# A minibinder for ribosomal RNA small subunit methyltransferase A

A tryptophan on a β-strand marks this site on ribosomal RNA small subunit methyltransferase A from Planctomycetota. Leucines lie beside it, and acidic side chains surround them. The binder is a helical protein of 83 residues. Every structure and binding outcome here is computed, and none is measured.

Target sequence: MVQKLSDIKGMLSVRGLHPKKKFGQNFLHDHNHMKRIMAAAEIGEGDVVLEVGPGTGALTEWLLEAGAEVVMVEIDRDMEDILLEQLAAWEGKWQLYVGSALKSKHEIADEVGELLGGREFKMIANLPYNVASPLLANLAVGYEQMKGAVVMIQKEVADRLTAEPGGKTYGALGIVVQAMCEVEEVSFLSGGCFWPPPRVGSSVVSLKRRAEPLTADAGRFSAFLQKVFSKRRKQLGGVLSRDFDGWPEGVSGEMRCGELSVAQLEALSVAWTRFEAENGADDGAIG

Starting binder: SREEYRKRIARLFAFILRRLREQGEEEAKKAARAILRHLLQRKPPISKEELREIFNEVLEEHRGELSEESRRTLKRIFEEALQ

In silico complex, binder last:
Amino acid sequence: MVQKLSDIKGMLSVRGLHPKKKFGQNFLHDHNHMKRIMAAAEIGEGDVVLEVGPGTGALTEWLLEAGAEVVMVEIDRDMEDILLEQLAAWEGKWQLYVGSALKSKHEIADEVGELLGGREFKMIANLPYNVASPLLANLAVGYEQMKGAVVMIQKEVADRLTAEPGGKTYGALGIVVQAMCEVEEVSFLSGGCFWPPPRVGSSVVSLKRRAEPLTADAGRFSAFLQKVFSKRRKQLGGVLSRDFDGWPEGVSGEMRCGELSVAQLEALSVAWTRFEAENGADDGAIG
Amino acid sequence: SREEYRKRIARLFAFILRRLREQGEEEAKKAARAILRHLLQRKPPISKEELREIFNEVLEEHRGELSEESRRTLKRIFEEALQ
Repeated sequence: MVQKLSDIKGMLSVRGLHPKKKFGQNFLHDHNHMKRIMAAAEIGEGDVVLEVGPGTGALTEWLLEAGAEVVMVEIDRDMEDILLEQLAAWEGKWQLYVGSALKSKHEIADEVGELLGGREFKMIANLPYNVASPLLANLAVGYEQMKGAVVMIQKEVADRLTAEPGGKTYGALGIVVQAMCEVEEVSFLSGGCFWPPPRVGSSVVSLKRRAEPLTADAGRFSAFLQKVFSKRRKQLGGVLSRDFDGWPEGVSGEMRCGELSVAQLEALSVAWTRFEAENGADDGAIG
Repeated sequence: SREEYRKRIARLFAFILRRLREQGEEEAKKAARAILRHLLQRKPPISKEELREIFNEVLEEHRGELSEESRRTLKRIFEEALQ
């Protein structure tokens, strides 16, 4: 059965619960957008889905009805009994971890990894602002088994993920995620799609892991991006080295990092790494 | 905590009986199994023996609110779900 707004309100009210601002709780209840999320994520029979922030399980029921196995992470302990009751009909098709999806800003919680068991998965998540960037970065860079994701995030975060060269929001986060995944804004959710309505709307963003990532080494690429974007207003020739002459096709020292495509930044990263290796070798000086 | 589990078991009674009325015994057992399996696997875990003890305590506490038939049905469904 598909949850209506009145069902969601009822589930909370009979338990004396209210949406909690400290968790950024805004429950999606617009069925047309749920259909769009399902279509964008391409969820079907046999898929393994990590759902972050299931709330009352409204979207979870859609996932299970489509034949997915769902691993849920919910930080609000008060949602546990609601989820158990609502999802009981799909016994054996879901698991729930009550806790944070993040162990730290750099790591996914161990319990989530244990439940996923190294399997390939897709992520569906309604993410509060403080979780969105670290979670997406960690999963894109460090979890090859995440083959795709559809996330509901604040417009500001979506702008960074979908940014193009020359844009104000073009930066290290979006570039590294774009290097690992195809990123597309699927739709925009006005505040009326949620209860309670948030102050700002949310974007639905699709990530599809590239069969051939645009970087051979996401960690090295990320470190390079931090270096050049920390000085984004300076010309690259001034940021790297005056002796560097390994400029890729279409890239020069007069340009700034924000002007370069992801592919150009990766090519520059590779050339710079080679330059450092050749010029940072132990000089063997005898004291 | 034990008190948290007592409250959960009390809610489970109402849930099982409602599911039984609306969808029949097989669906009620399936729902009970889903809930108990999660409780046995969550952190911190609770043992089957401790769950059974709490179940029986709560069942006795609600003796005056439950018919004898309901009490027998709850006990049957609970034990089968723990299998």

The binder meets the target mainly through helices 1 and 2. Each candidate carries one or two swaps and is compared with the parent, the best design so far.

## Helix 2 and the leucine patch

Is the His38→Leu candidate predicted to bind worse than the parent? Yes, far worse. The binder's His38, on helix 2, hydrogen-bonds to target Glu80 and rests against Leu84, Trp94 and Leu96. Leucine suits those greasy neighbors but offers the carboxylate nothing, which may be why no reliable complex emerges.

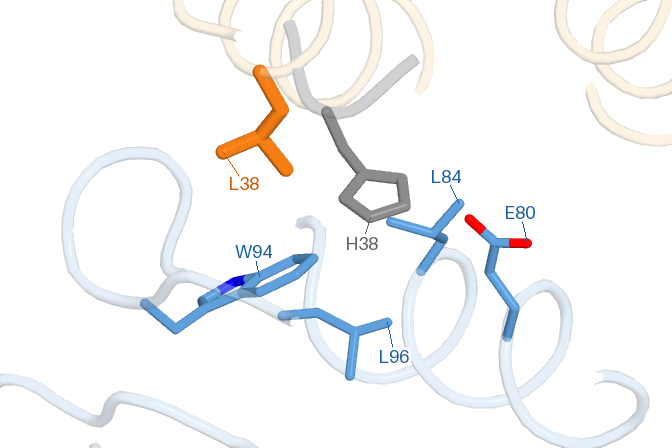
His38→Leu near Glu80, Leu84, Trp94 and Leu96, with the old side chain gray, the new one orange and target residues blue. The close-ups each come from a single predicted structure, whose polar contacts are dashed; only those that persist from model to model count as bonds in the text.

Is His38→Gly/Lys43→Gly worth pursuing? No, predicted binding falls sharply, and the binder's placement becomes uncertain. Glycine removes both the hydrogen bond and the packing at position 38, while the loop residue Lys43 gives up its salt bridge to target Glu114. Either loss could contribute.

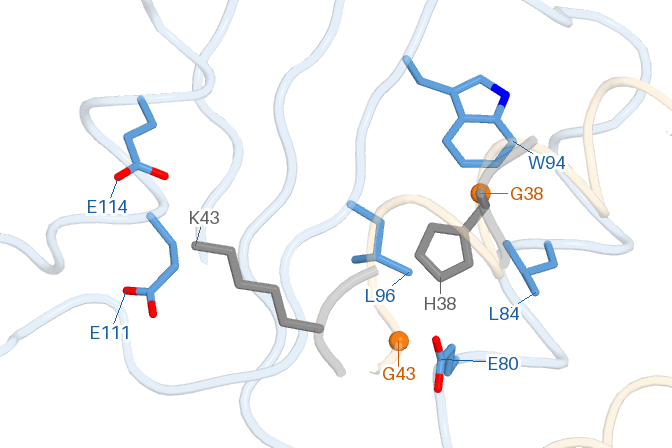
His38→Gly/Lys43→Gly laid onto the parent's pose, near target Glu80, Trp94 and Glu114.

Will Arg37→Tyr/His38→Val let the binder engage more strongly? No, it is expected to engage far less strongly, with no convincing docking. On helix 2, tyrosine cannot replace the salt bridge from Arg37 to target Glu91, and valine cannot hydrogen-bond to Glu80. Their separate costs are unknown.

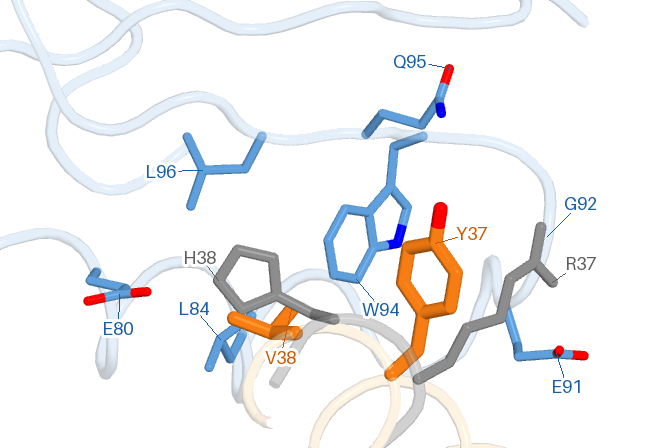
Arg37→Tyr/His38→Val laid onto the parent's pose, near target Glu80, Leu84 and Glu91.

## Around Glu80 and Asp81

Suppose the budget covers only improved binders: does Arg11→Tyr/Lys30→Asn qualify? It doesn't; modelled binding drops steeply and the arrangement is unresolved. In the parent, Arg11 on helix 1 pairs with target Asp81, while Lys30 on helix 2 hydrogen-bonds to the Ala89 backbone and leans on Glu91. Removing two positive charges plausibly hurts against this acidic surface.

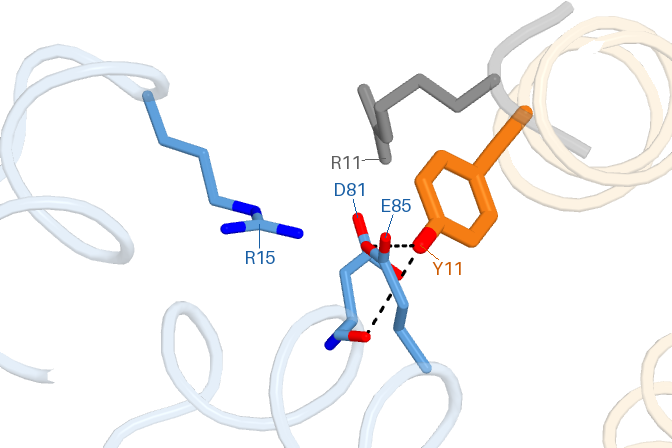
Arg11→Tyr beside target Arg15, Asp81 and Glu85.

True or false: His38→Tyr/Lys75→Glu would boost affinity. True, predicted affinity goes up, and this candidate becomes the parent. Tyr38 keeps the hydrogen bond to target Glu80 and now also packs against it, retaining Leu84 and Leu96 but losing Trp94. Position 75, on helix 4, has no lasting target contact before or after.

Elsewhere, the binder's Leu12 settles against target Asp81 and Leu84. The Arg11 salt bridge disappears, as does the packing of Lys30 on Glu91 and Ile35 on Leu84. Tyrosine is the likelier source of the gain, although the two swaps are not separated.

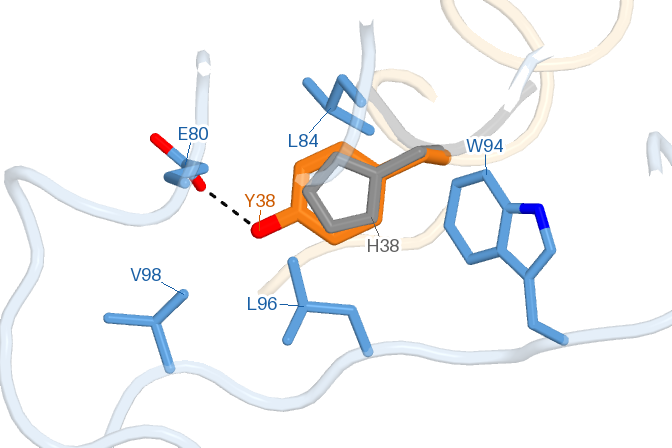
His38→Tyr among target Glu80, Leu84, Trp94, Leu96 and Val98.

Is the Tyr38→Phe candidate a worse binder in the model? Yes, much worse, with no dependable binding geometry. Phenylalanine keeps the ring that lies against the target's leucines and lacks only the hydroxyl. That small difference suggests that the hydrogen bond to Glu80 is central to holding the binder in place.

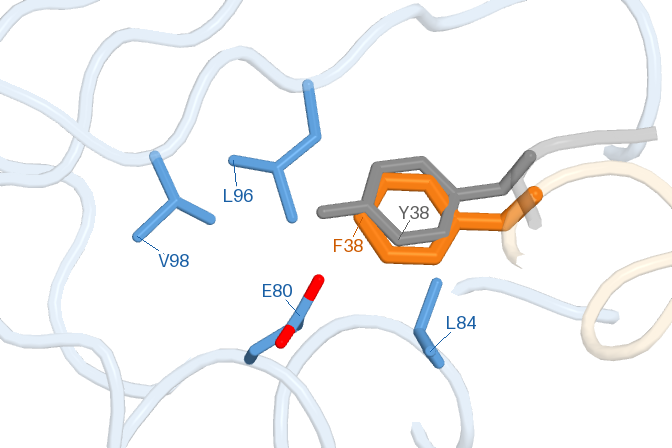
Tyr38→Phe beside target Glu80, Leu84, Leu96 and Val98.

Is Arg8→His/Arg42→Asn worth taking further? No, it is predicted to bind far worse. Arg8 on helix 1 forms salt bridges with target Glu80 and Asp81 and hydrogen-bonds to the backbone of Arg77, despite their like charges. His8 only packs against and hydrogen-bonds to Glu80. In the loop, Arg42 also pairs with Glu80, whereas Asn42 makes no steady contact.

The binder's Arg11 regains Asp81 and Arg19 reaches the Glu85 backbone, but Leu12 loses its packing. These new contacts apparently cannot compensate for what is lost.

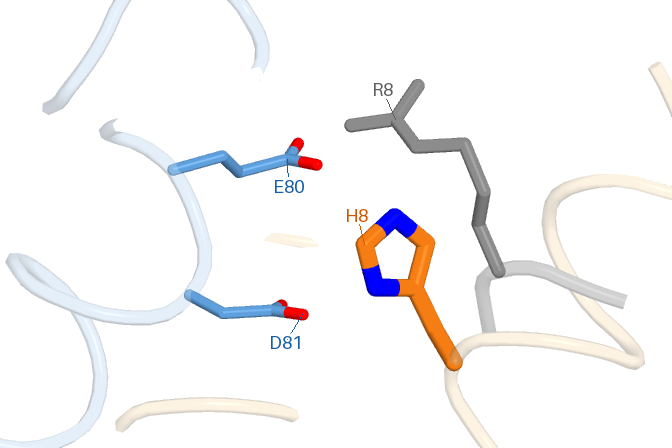
Arg8→His near target Glu80 and Asp81, with the old binder laid onto the new pose.

Will Arg8→Lys/Tyr38→Trp tighten the binder's grip? No, the computed grip is far weaker, and no clear docking remains. Lysine keeps the charge but lacks arginine's broad, forked tip for spanning target Glu80 and Asp81. Tryptophan can donate a hydrogen bond, but its bulk and differently placed donor may fit poorly between Glu80 and the leucines.

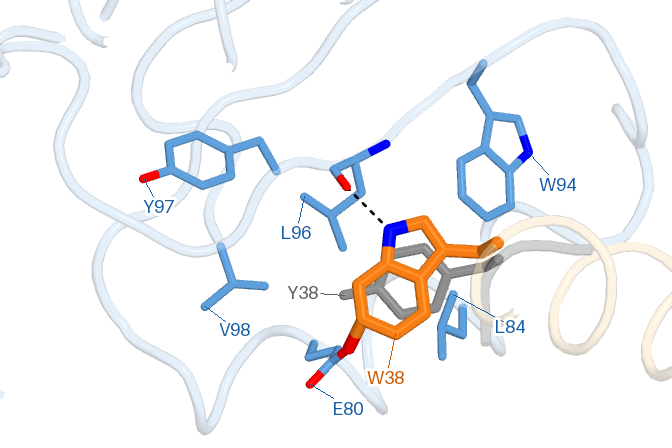
Tyr38→Trp near target Glu80, Leu84, Trp94 and Leu96.

## The binder's tail and its contact helices

With funds only for gains in binding, does Gln83→Arg make the cut? It doesn't; predicted binding is about flat, so the parent stays. This is the binder's last residue, and neither side chain makes a stable contact with the target. Extra positive charge this far away seems to matter little.

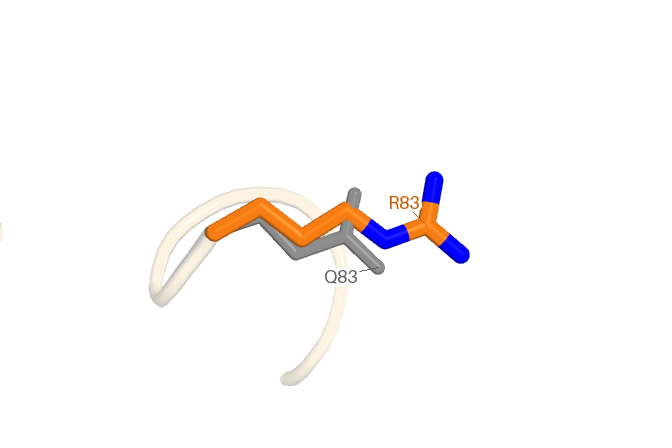
Gln83→Arg, with no target residue close enough to draw.

True or false: Arg8→Lys/Tyr38→Met would raise affinity. False; expected affinity plunges, and the complex cannot be placed with confidence. Methionine could pack against target Leu84 and Leu96, but it cannot replace tyrosine's hydrogen bond to Glu80. Lys8 may also weaken the pairing with Glu80 and Asp81.

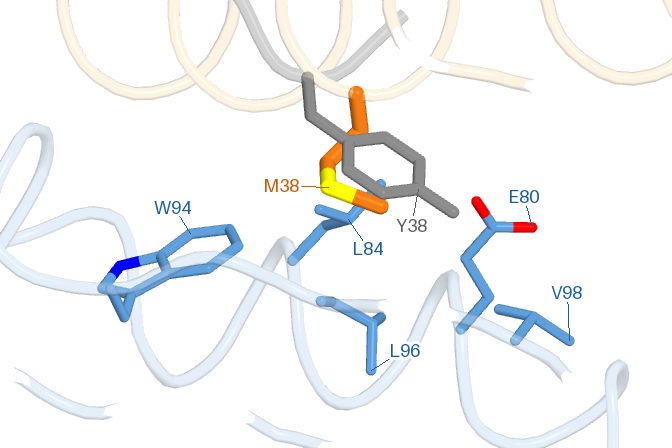
Tyr38→Met near target Glu80, Leu84, Trp94 and Leu96.

Does Ala31→Gly bind worse than the parent? Yes, far worse by prediction. Both residues only graze target Ala88 from helix 2, so the direct contact explains little. The binder's Leu12 loses Asp81 and Leu84, while Arg11 gains Asp81 and Arg18 pairs with Glu85. Glycine may loosen the helix or its packing, shifting the interface.

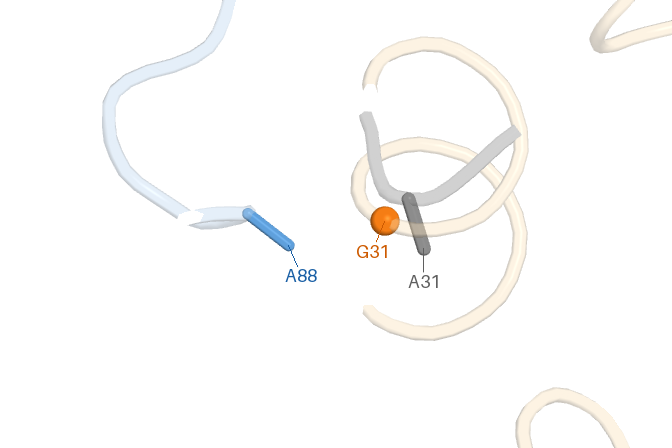
Ala31→Gly opposite target Ala88.

Does Arg8→Lys/Tyr38→Gly deserve a follow-up? No, modelled binding is much weaker, with no trustworthy pose. Glycine leaves nothing to cover the target's leucines or bond to Glu80. That loss could be enough by itself, so the cost of lysine facing Glu80 and Asp81 stays unknown.

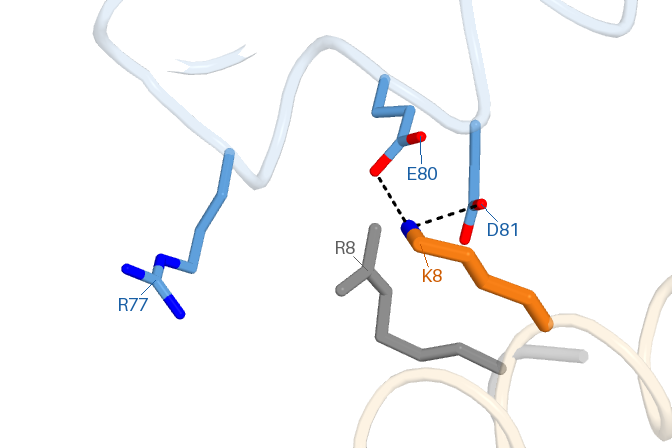
Arg8→Lys near target Arg77, Glu80 and Asp81.

Will Gln41→Lys help the binder engage more strongly? Yes, the prediction is stronger binding, and this candidate becomes the parent. Neither residue at this helix 2 position touches the target consistently, so contacts do not explain the gain. One possibility is longer-range attraction between the lysine and the acidic site.

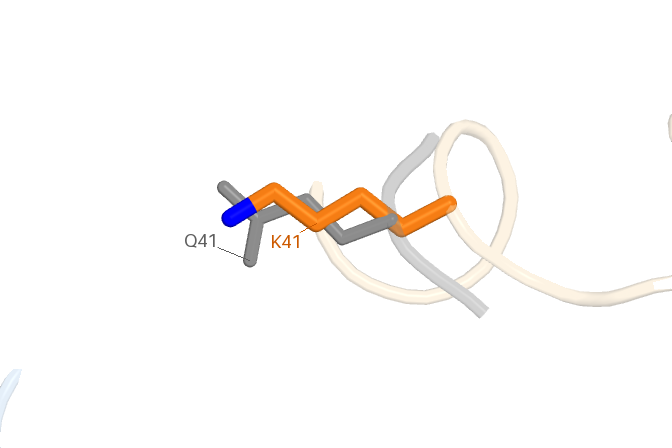
Gln41→Lys, with no target residue near enough to show.

## Two aromatic side chains and the loop

If only stronger binders earn a place, does Phe15→Met/Tyr38→Lys get one? It doesn't; computed binding drops heavily and the docking is left in doubt. Phe15 on helix 1 lies against target Glu85 and Ala88, and methionine trades its flat ring for a flexible chain. Lys38 could in principle pair with Glu80, but would bring a charge beside the leucines. Either swap may be responsible.

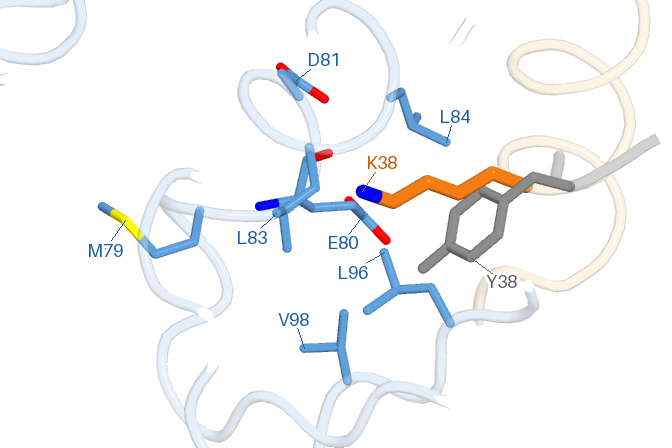
Tyr38→Lys laid onto the parent's pose, near target Glu80, Leu84 and Leu96.

True or false: Tyr38→Phe/Arg42→Gln would improve affinity. False; predicted affinity falls a long way, and no credible complex forms. The parent's Arg42 packs against target Glu80 and forms a salt bridge with it, though it sits near the like-charged Arg77. Glutamine removes that charge, while phenylalanine removes the hydroxyl, a loss already costly alone.

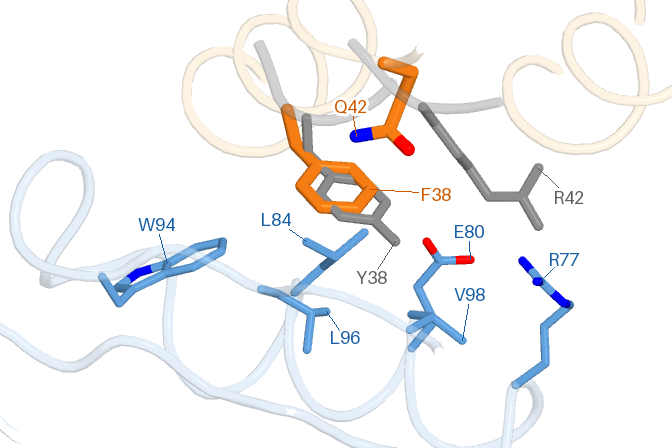
Tyr38→Phe/Arg42→Gln near target Arg77, Glu80, Leu84 and Leu96.

Is Phe15→Met/Tyr38→Ile expected to bind worse than the parent? Yes, by a wide margin, and its position on the target is unsettled. The ring against target Glu85 and Ala88 is gone, and isoleucine offers Glu80 no hydrogen bond. This fits the other nonpolar swaps at position 38 and leaves methionine's own effect open.

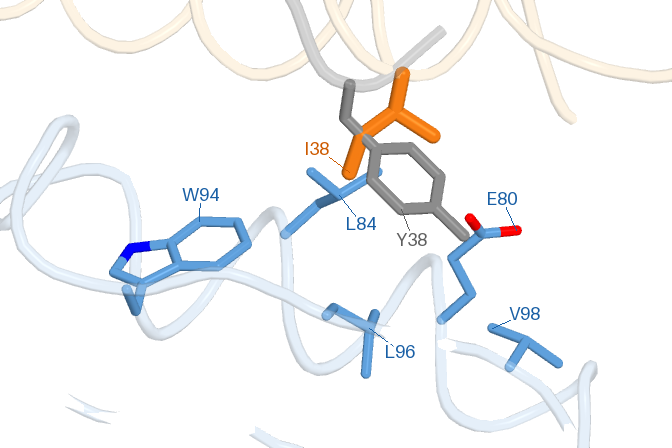
Tyr38→Ile near target Glu80, Leu84, Trp94 and Leu96.

## The whole interface

The best design carries His38→Tyr/Gln41→Lys/Lys75→Glu. It is predicted to bind far better than the starting binder, with a confidently modelled interface.

Final binder: SREEYRKRIARLFAFILRRLREQGEEEAKKAARAILRYLLKRKPPISKEELREIFNEVLEEHRGELSEESRRTLERIFEEALQ

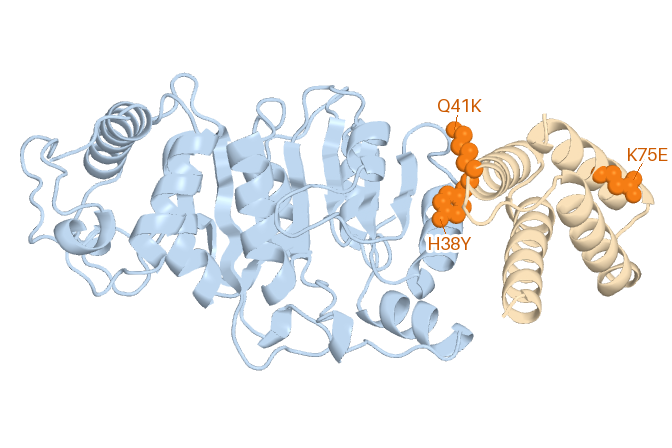
The final complex, with the target pale blue, the binder pale orange and side chains that differ from the start as orange spheres.

The predictions favor a binder built around target Glu80. Binder position 38 does best with a ring that lies on Leu84 and Leu96 while hydrogen-bonding to that glutamate: tyrosine in the best design, histidine at the start. Arginines at 8 and 42 add salt bridges to Glu80, and Arg8 also reaches Asp81, although neither is tested alone.

In the final model, the binder's Arg33 and Arg37 pair with target Glu91, and Lys30 rests on Ala89. Nonpolar side chains fill in the rest: Leu12 against Asp81, Leu84 and Glu85, Phe15 against Glu85 and Ala88, and Ala34 against Ala88, Glu91 and Trp94. The predictions also favor alanine at 31 and lysine at 41. They argue against glycine at 31, purely nonpolar side chains at 38, and stripping positive charge from the face that meets this acidic site.